Designing a minibinder against a pentapeptide repeat protein

How can a small protein grip a site that is part exposed backbone, part greasy surface and part charge? The target, a pentapeptide repeat-containing protein from Telmatospirillum, offers a strand that can accept a hydrogen-bonding partner, beside a short helix where polar and nonpolar side chains mingle.

Target sequence: MFRLSGLASALEHMADFQTFSCAIVEDVVMPAKPLPDMSDATLIRCDLTAASMPEDLGNALFVDCRMSGLSFKGANIFNTRFIRCDLSGCRFVGCDLSAAQFEDCRLDDEAFQDSDIDTIEIIRSGATIAA

Starting binder, 94 residues: PDLFDKLKAEFSERFEGKKPSEISDEETVDFLKDFAEKHKKEINRDLSKMTVEVKKKEYEGIPSRGHTLKIDGQPIVLIVIEENEVAFVEYPNN

The predicted pose of the binder on its target:
């Protein structure tokens, strides 16, 4: 598990790290590139809007992140928590959303269209929530 | 506070009043060596094998200077300096 704060350019200096698995990343604007796997990761106050999401987000935690317009097609979002995130424009197509939690998030009405939402928890989230 | 929080706080205190671009590679290397000695029990490694690697890179047209504290070839912490900002990295502990 690594911790990173400040600049995406730090990623270029971090040797051969190929994954954010178990990492703690804060205050970073992510580049317009595919992001590595984020299983068990914690991202705080990050802007991911320019990036492409990885397939594995299982058990991750996103807090105060800007994530508008991202595609989560086919992603593992098992037991992943989003707290105070801007997820406007996002659609969770074909995702494993089992036990996922969304608290105080901005989400479009269509975010979970055609999705199995039996086990997800949505708290104070919707299209009118400021992220 | 953990080692990562100490890295950020002590760097900021050490260079208070300086723009990131005004902090030299030599000053950053000296900081990292002092940091390693101050926190050697928490780092829990043989500091006789300590080095600081300095590399310059360009990212999306923006130059950056990386300063990696290594012990026996293994990275411990990294400070990246750009014109107006600094990034901090702590690598996994063993």

Every structure and outcome here is a prediction, with no affinity measurement behind it. At the outset, the binder's fourth strand pairs with the target's strand, its sheet lies against the target's helix, and its N-terminal region supplies salt bridges. Each step alters the incumbent, the best design so far, and all substitutions are in the binder.

Q: True or false: methionine in place of Lys8 would outperform the incumbent.

A: False, it is predicted to underperform. Lys8, in the first helix, forms a salt bridge with target Glu26, whereas methionine only grazes target Ser5. Losing the charge pair probably accounts for the decline, and lysine stays.

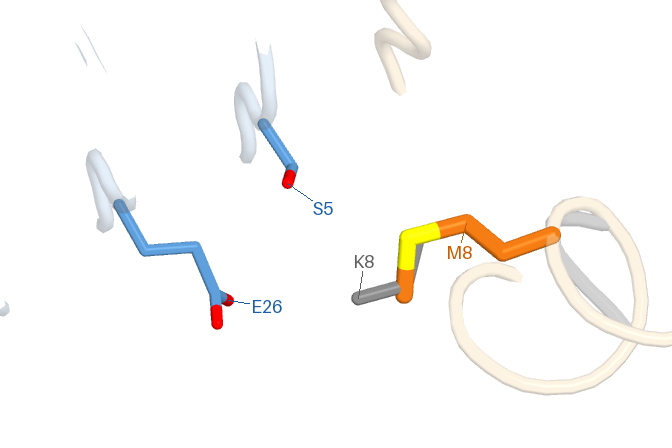
Methionine in place of Lys8 near target Ser5 and Glu26, with the old side chain gray, the new one orange and target residues blue. Only one of the repeated predictions is pictured each time, with dashes for its possible hydrogen bonds; the discussion ignores those that don't recur across predictions.

Q: Does leucine in place of Phe88 enhance affinity?

A: No, predicted affinity is greatly diminished. This fourth-strand position keeps its backbone hydrogen bond to target Ser5, and binder Tyr59 gains contact with target Lys33. Neither explains the loss, but the aromatic ring may support the binder's own fold. Phenylalanine stays.

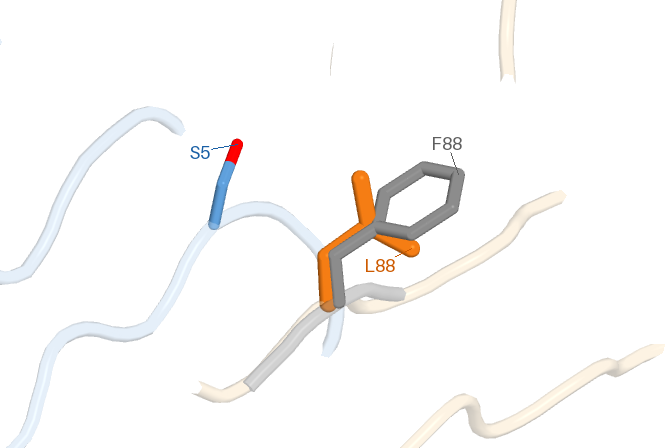
Leucine in place of Phe88, with target Ser5.

Q: How do glutamine in place of Phe4 and asparagine in place of Lys8 together change binding?

A: They severely erode predicted binding and are dropped. In the incumbent's first helix, Phe4 rests against target Arg3, Leu4 and Ser5, while Lys8 pairs with target Glu26. The variant cannot be placed reliably on the target. It gives up both a ring and a charge, so the blame cannot be divided.

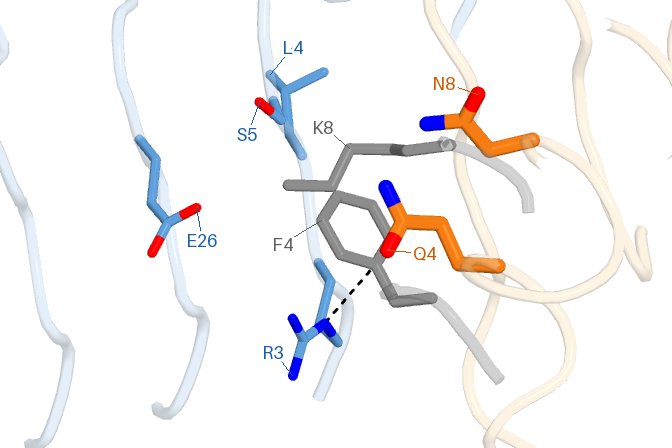
Glutamine and asparagine in place of Phe4 and Lys8, with target Arg3, Leu4, Ser5 and Glu26.

Q: Do asparagine in place of Phe4 and methionine in place of Tyr91 impair binding?

A: Yes, modelled binding is badly impaired, and neither is kept. Besides the first-helix ring, this step removes a fourth-strand ring that lies against target Met14 and Phe17. No dependable binding arrangement emerges. Lost aromatic packing is a plausible cause, at either position or both.

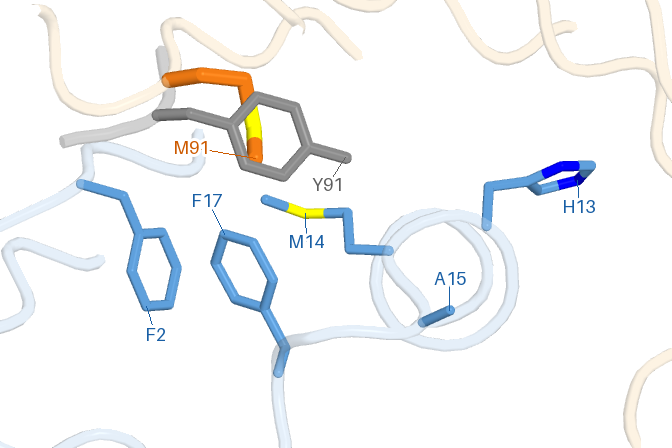
Methionine in place of Tyr91, with target Phe2, His13, Met14, Ala15 and Phe17.

Q: True or false: phenylalanine in place of Val86 would outperform the incumbent.

A: False, the two are predicted to roughly tie. Either side chain at this fourth-strand position merely brushes target Ser5, Gly6 and Leu7, so the extra bulk apparently finds nothing to fill. Valine remains.

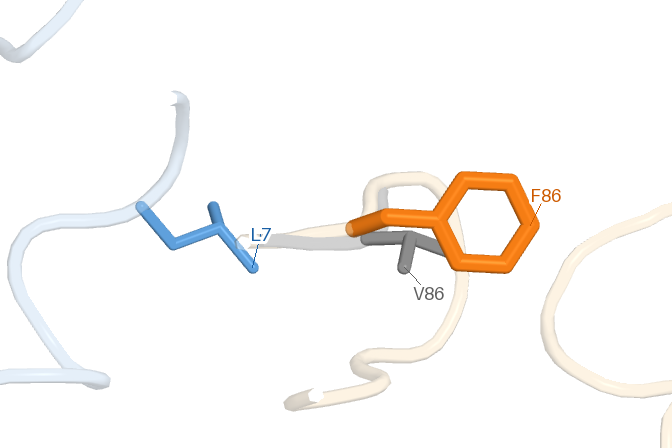
Phenylalanine in place of Val86, with target Leu7.

Q: Does glutamine in place of Val89 enhance affinity?

A: No, computed affinity falls sharply. Valine reaches from the fourth strand to target Leu4 and Met14, and with glutamine the complex has no trustworthy model. A polar amide is probably costly among these greasy neighbors. Valine is retained.

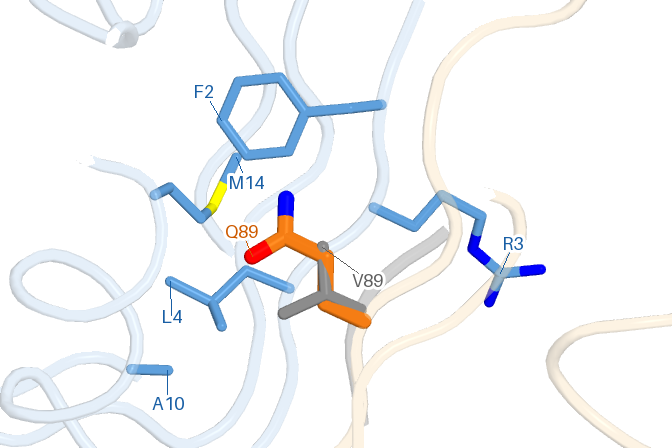
Glutamine in place of Val89, with target Phe2, Arg3, Leu4, Ala10 and Met14.

Q: What do glycine in place of Ala87 and methionine in place of Pro92 do to binding?

A: They boost predicted binding, and this variant becomes the incumbent. In the fourth strand, alanine sits against target Gly6 and Leu7, which glycine only skims. In the following loop, proline contacts target Met1, Phe2 and Phe17. Methionine instead contacts target Met1, Phe2 and Arg3 and adds a backbone hydrogen bond to Met1, while binder Tyr91 also lets go of target Phe17.

Unlike proline, methionine has a backbone NH to donate, which may extend the strand pairing. Neither substitution is tested alone, however, so the credit belongs to the pair.

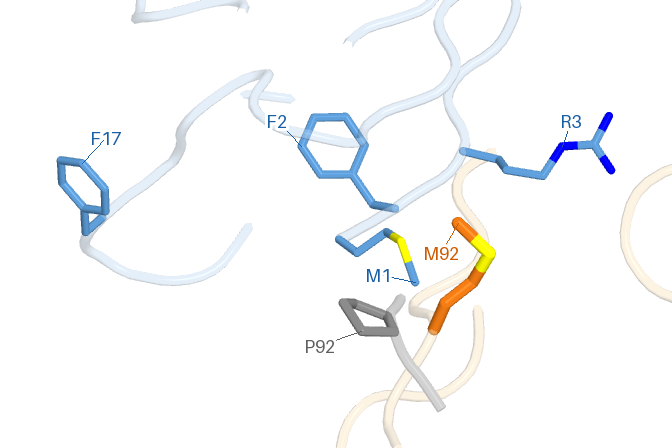
Methionine in place of Pro92, with target Met1, Phe2, Arg3 and Phe17.

Q: Do phenylalanine in place of Leu78 and glutamine in place of Phe88 impair binding?

A: Yes, heavy impairment is predicted, and both are discarded. Leu78, in the third strand, leans on target His13, and Phe88 bonds through its backbone to target Ser5. The variant's position on the target is uncertain. The earlier leucine result makes position 88 a suspect, though crowding at 78 could contribute.

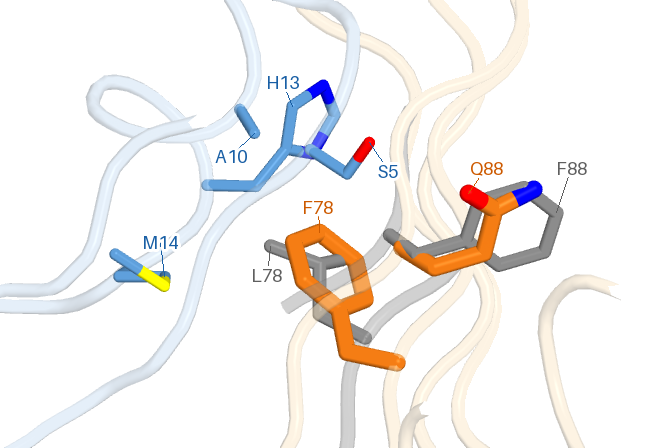
Phenylalanine and glutamine in place of Leu78 and Phe88, with target Ser5, Ala10, His13 and Met14.

Q: True or false: asparagine in place of Glu82 would outperform the incumbent.

A: False, it is expected to bind less well. This third-strand glutamate touches target Leu7 and hydrogen-bonds to target Ser9, and the shorter asparagine keeps only the Leu7 contact. Binder Val80 gains target Leu7, while Val89 loses target Leu4. The decline may reflect this shifted packing, and asparagine is not adopted.

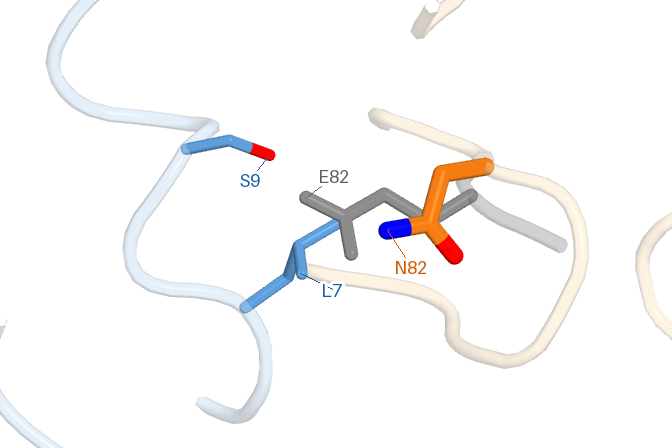
Asparagine in place of Glu82, with target Leu7 and Ser9.

Q: Does histidine in place of Gly66 enhance affinity?

A: No, predicted affinity is much diminished. Glycine, in the second strand, scarcely meets target His13. The new ring does pack against it, but binder Leu78 and Val80 lose their hold on that residue, and Tyr91 loses target Met14. A new salt bridge from binder Glu60 to target Lys33 does not compensate. Glycine seems to leave necessary room, and it stays.

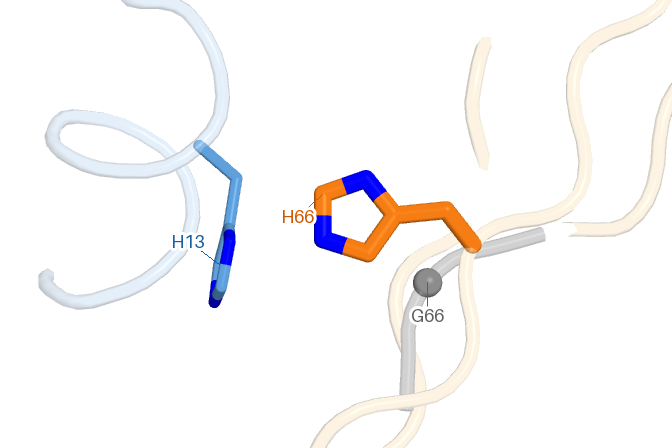
Histidine in place of Gly66, with target His13.

Q: How does arginine in place of Glu82 change binding?

A: It boosts computed binding and joins the incumbent. Arginine gives up glutamate's hydrogen bond to target Ser9 and only lightly touches target Leu7 and Ser9, while binder Ser64 gains a backbone hydrogen bond to target His13.

Asparagine and arginine both lose the Ser9 bond yet fare oppositely, so that bond cannot decide the matter. A positive charge may suit a target with acidic residues such as Glu12, or the sheet may settle better, but the contacts leave this open.

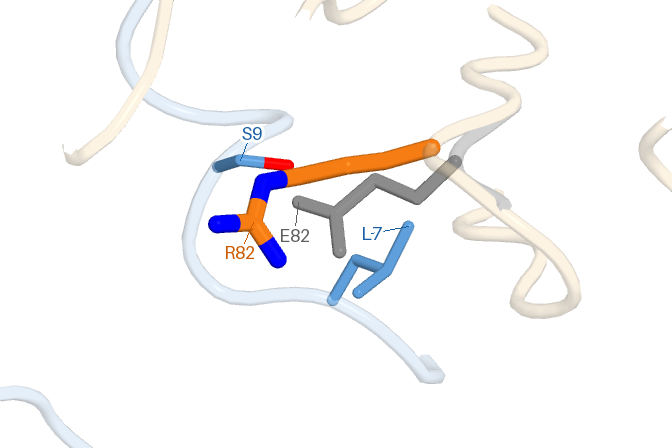
Arginine in place of Glu82, with target Leu7 and Ser9.

Q: Does tyrosine in place of Phe4 impair binding?

A: Yes, predicted binding is severely impaired. Tyrosine keeps contact with target Arg3 and hydrogen-bonds to the backbone of target Ser5, but loses phenylalanine's packing on Leu4 and Ser5. Binder Phe88 loses its own backbone bond to Ser5, the Lys8 salt bridge breaks, and binder Glu53 approaches the like-charged target Asp16. New contacts by binder Val80 and Arg82 do not offset this.

The hydroxyl appears to compete with strand pairing. Phenylalanine stays, consistent with the poor showing of both variants carrying an amide here.

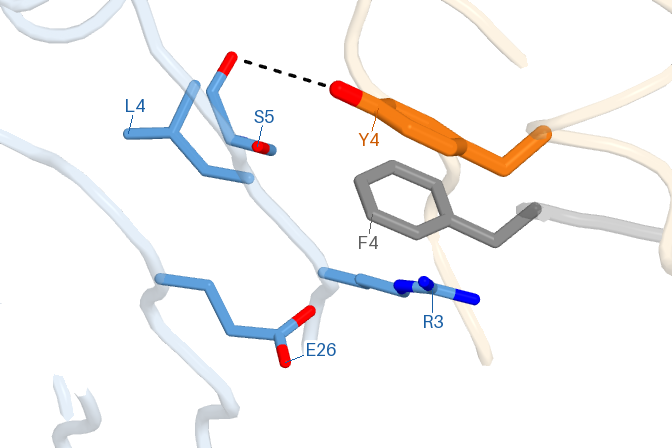
Tyrosine in place of Phe4, with target Arg3, Leu4, Ser5 and Glu26.

Q: True or false: asparagine in place of Ile62 would outperform the incumbent.

A: False, it is predicted to fall far behind, so isoleucine remains. Neither residue at this second-strand position makes lasting contact with the target, and binder Arg82 even gains packing on target Leu7. The interface offers no explanation, though isoleucine may help stabilize the binder itself.

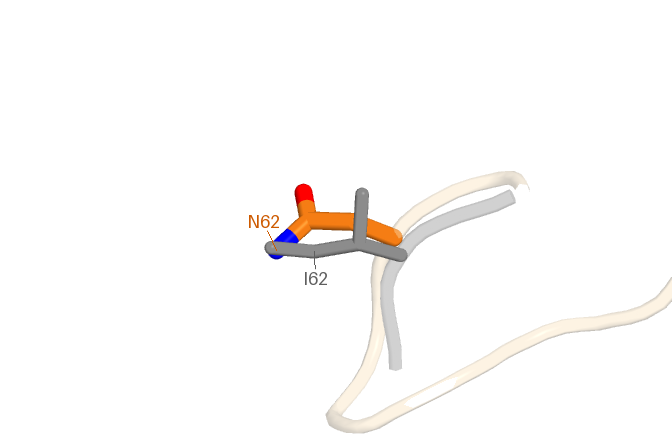
Asparagine in place of Ile62, with no target residue close enough to draw.

Q: Does asparagine in place of His39 enhance affinity?

A: No, modelled affinity is comparable. Neither side chain steadily reaches the target from the second helix, which probably makes this polar exchange harmless. The incumbent is unchanged.

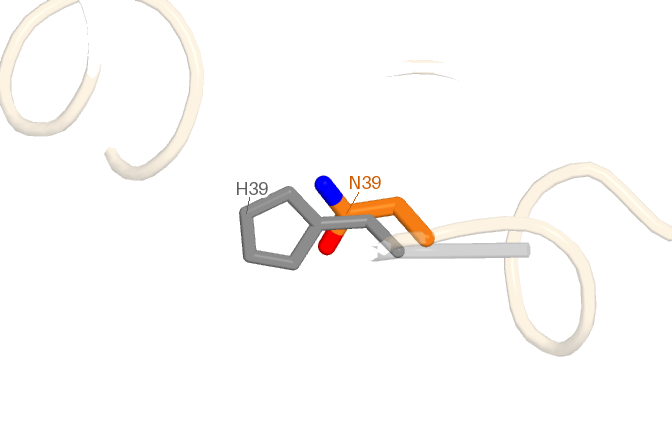
Asparagine in place of His39, with no target residue close enough to draw.

Q: What do serine in place of Asp2 and phenylalanine in place of Val77 do to binding?

A: They greatly erode predicted binding and are set aside. In the N-terminal loop, serine cannot reproduce aspartate's salt bridge to target Arg3. Position 77, in the third strand, stays clear of the target either way. Binder Leu78 gains target Ala10, but Ser64 loses its backbone bond to target His13, and Asp5 nears target Glu26, another acid. Poorer charge matching, internal crowding or both could be responsible.

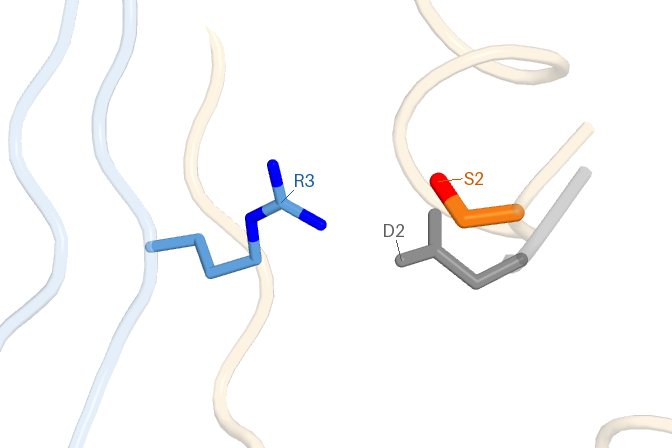
Serine in place of Asp2, with target Arg3.

Q: Does glutamine in place of Glu90 impair binding?

A: No, predicted binding is left essentially intact. This fourth-strand residue hydrogen-bonds to target Arg3 through its backbone, which glutamine does equally well. With no gain, glutamate stays.

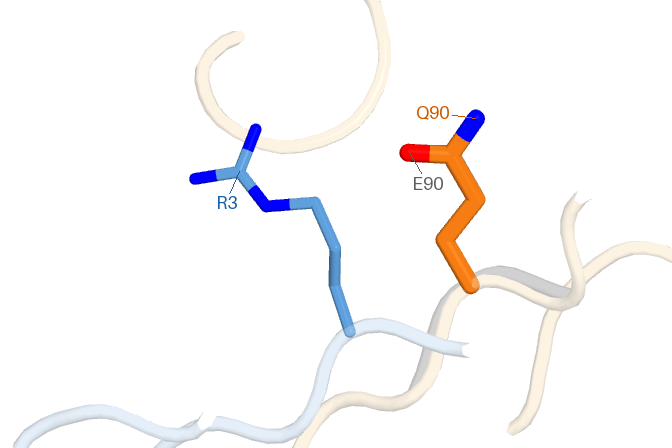
Glutamine in place of Glu90, with target Arg3.

The best design overall carries Arg82, Gly87 and Met92, and is predicted to bind far better than the starting binder, with a confidently modelled interface.

Final sequence: PDLFDKLKAEFSERFEGKKPSEISDEETVDFLKDFAEKHKKEINRDLSKMTVEVKKKEYEGIPSRGHTLKIDGQPIVLIVIRENEVGFVEYMNN

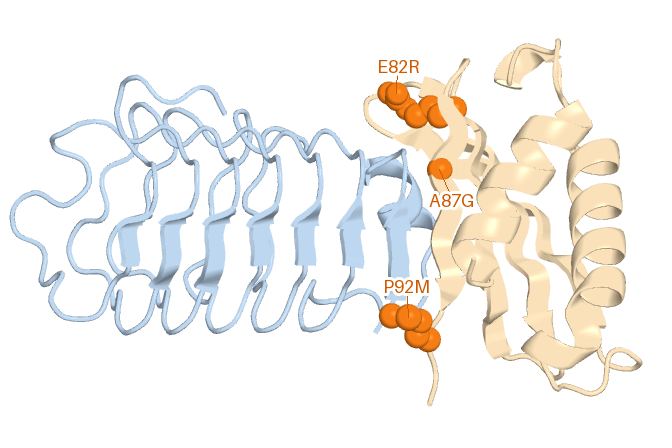
The final complex, with the target pale blue, the binder pale orange and side chains that differ from the start as orange spheres.

What does this target want from a binder? The predictions favor a strand whose backbone pairs with target Ser5, Arg3 and Met1 through binder positions 88, 90 and 92, with methionine at 92 accompanied by glycine at 87. They favor phenylalanine at 4 and 88, and nonpolar Val89 against target Met14, with Tyr91 alongside. Binder Ser64, Leu78 and Val80 gather around target His13, where glycine at 66 appears to leave them space. Lys8 facing target Glu26 is favored, as is arginine at 82, while the case for Asp2 facing target Arg3 rests on a double substitution.

The predictions argue against polar groups at 4 or 89, bulk at 66, and breaking the salt bridges. They also caution against making Ile62 polar, even though it has no steady hold on the target.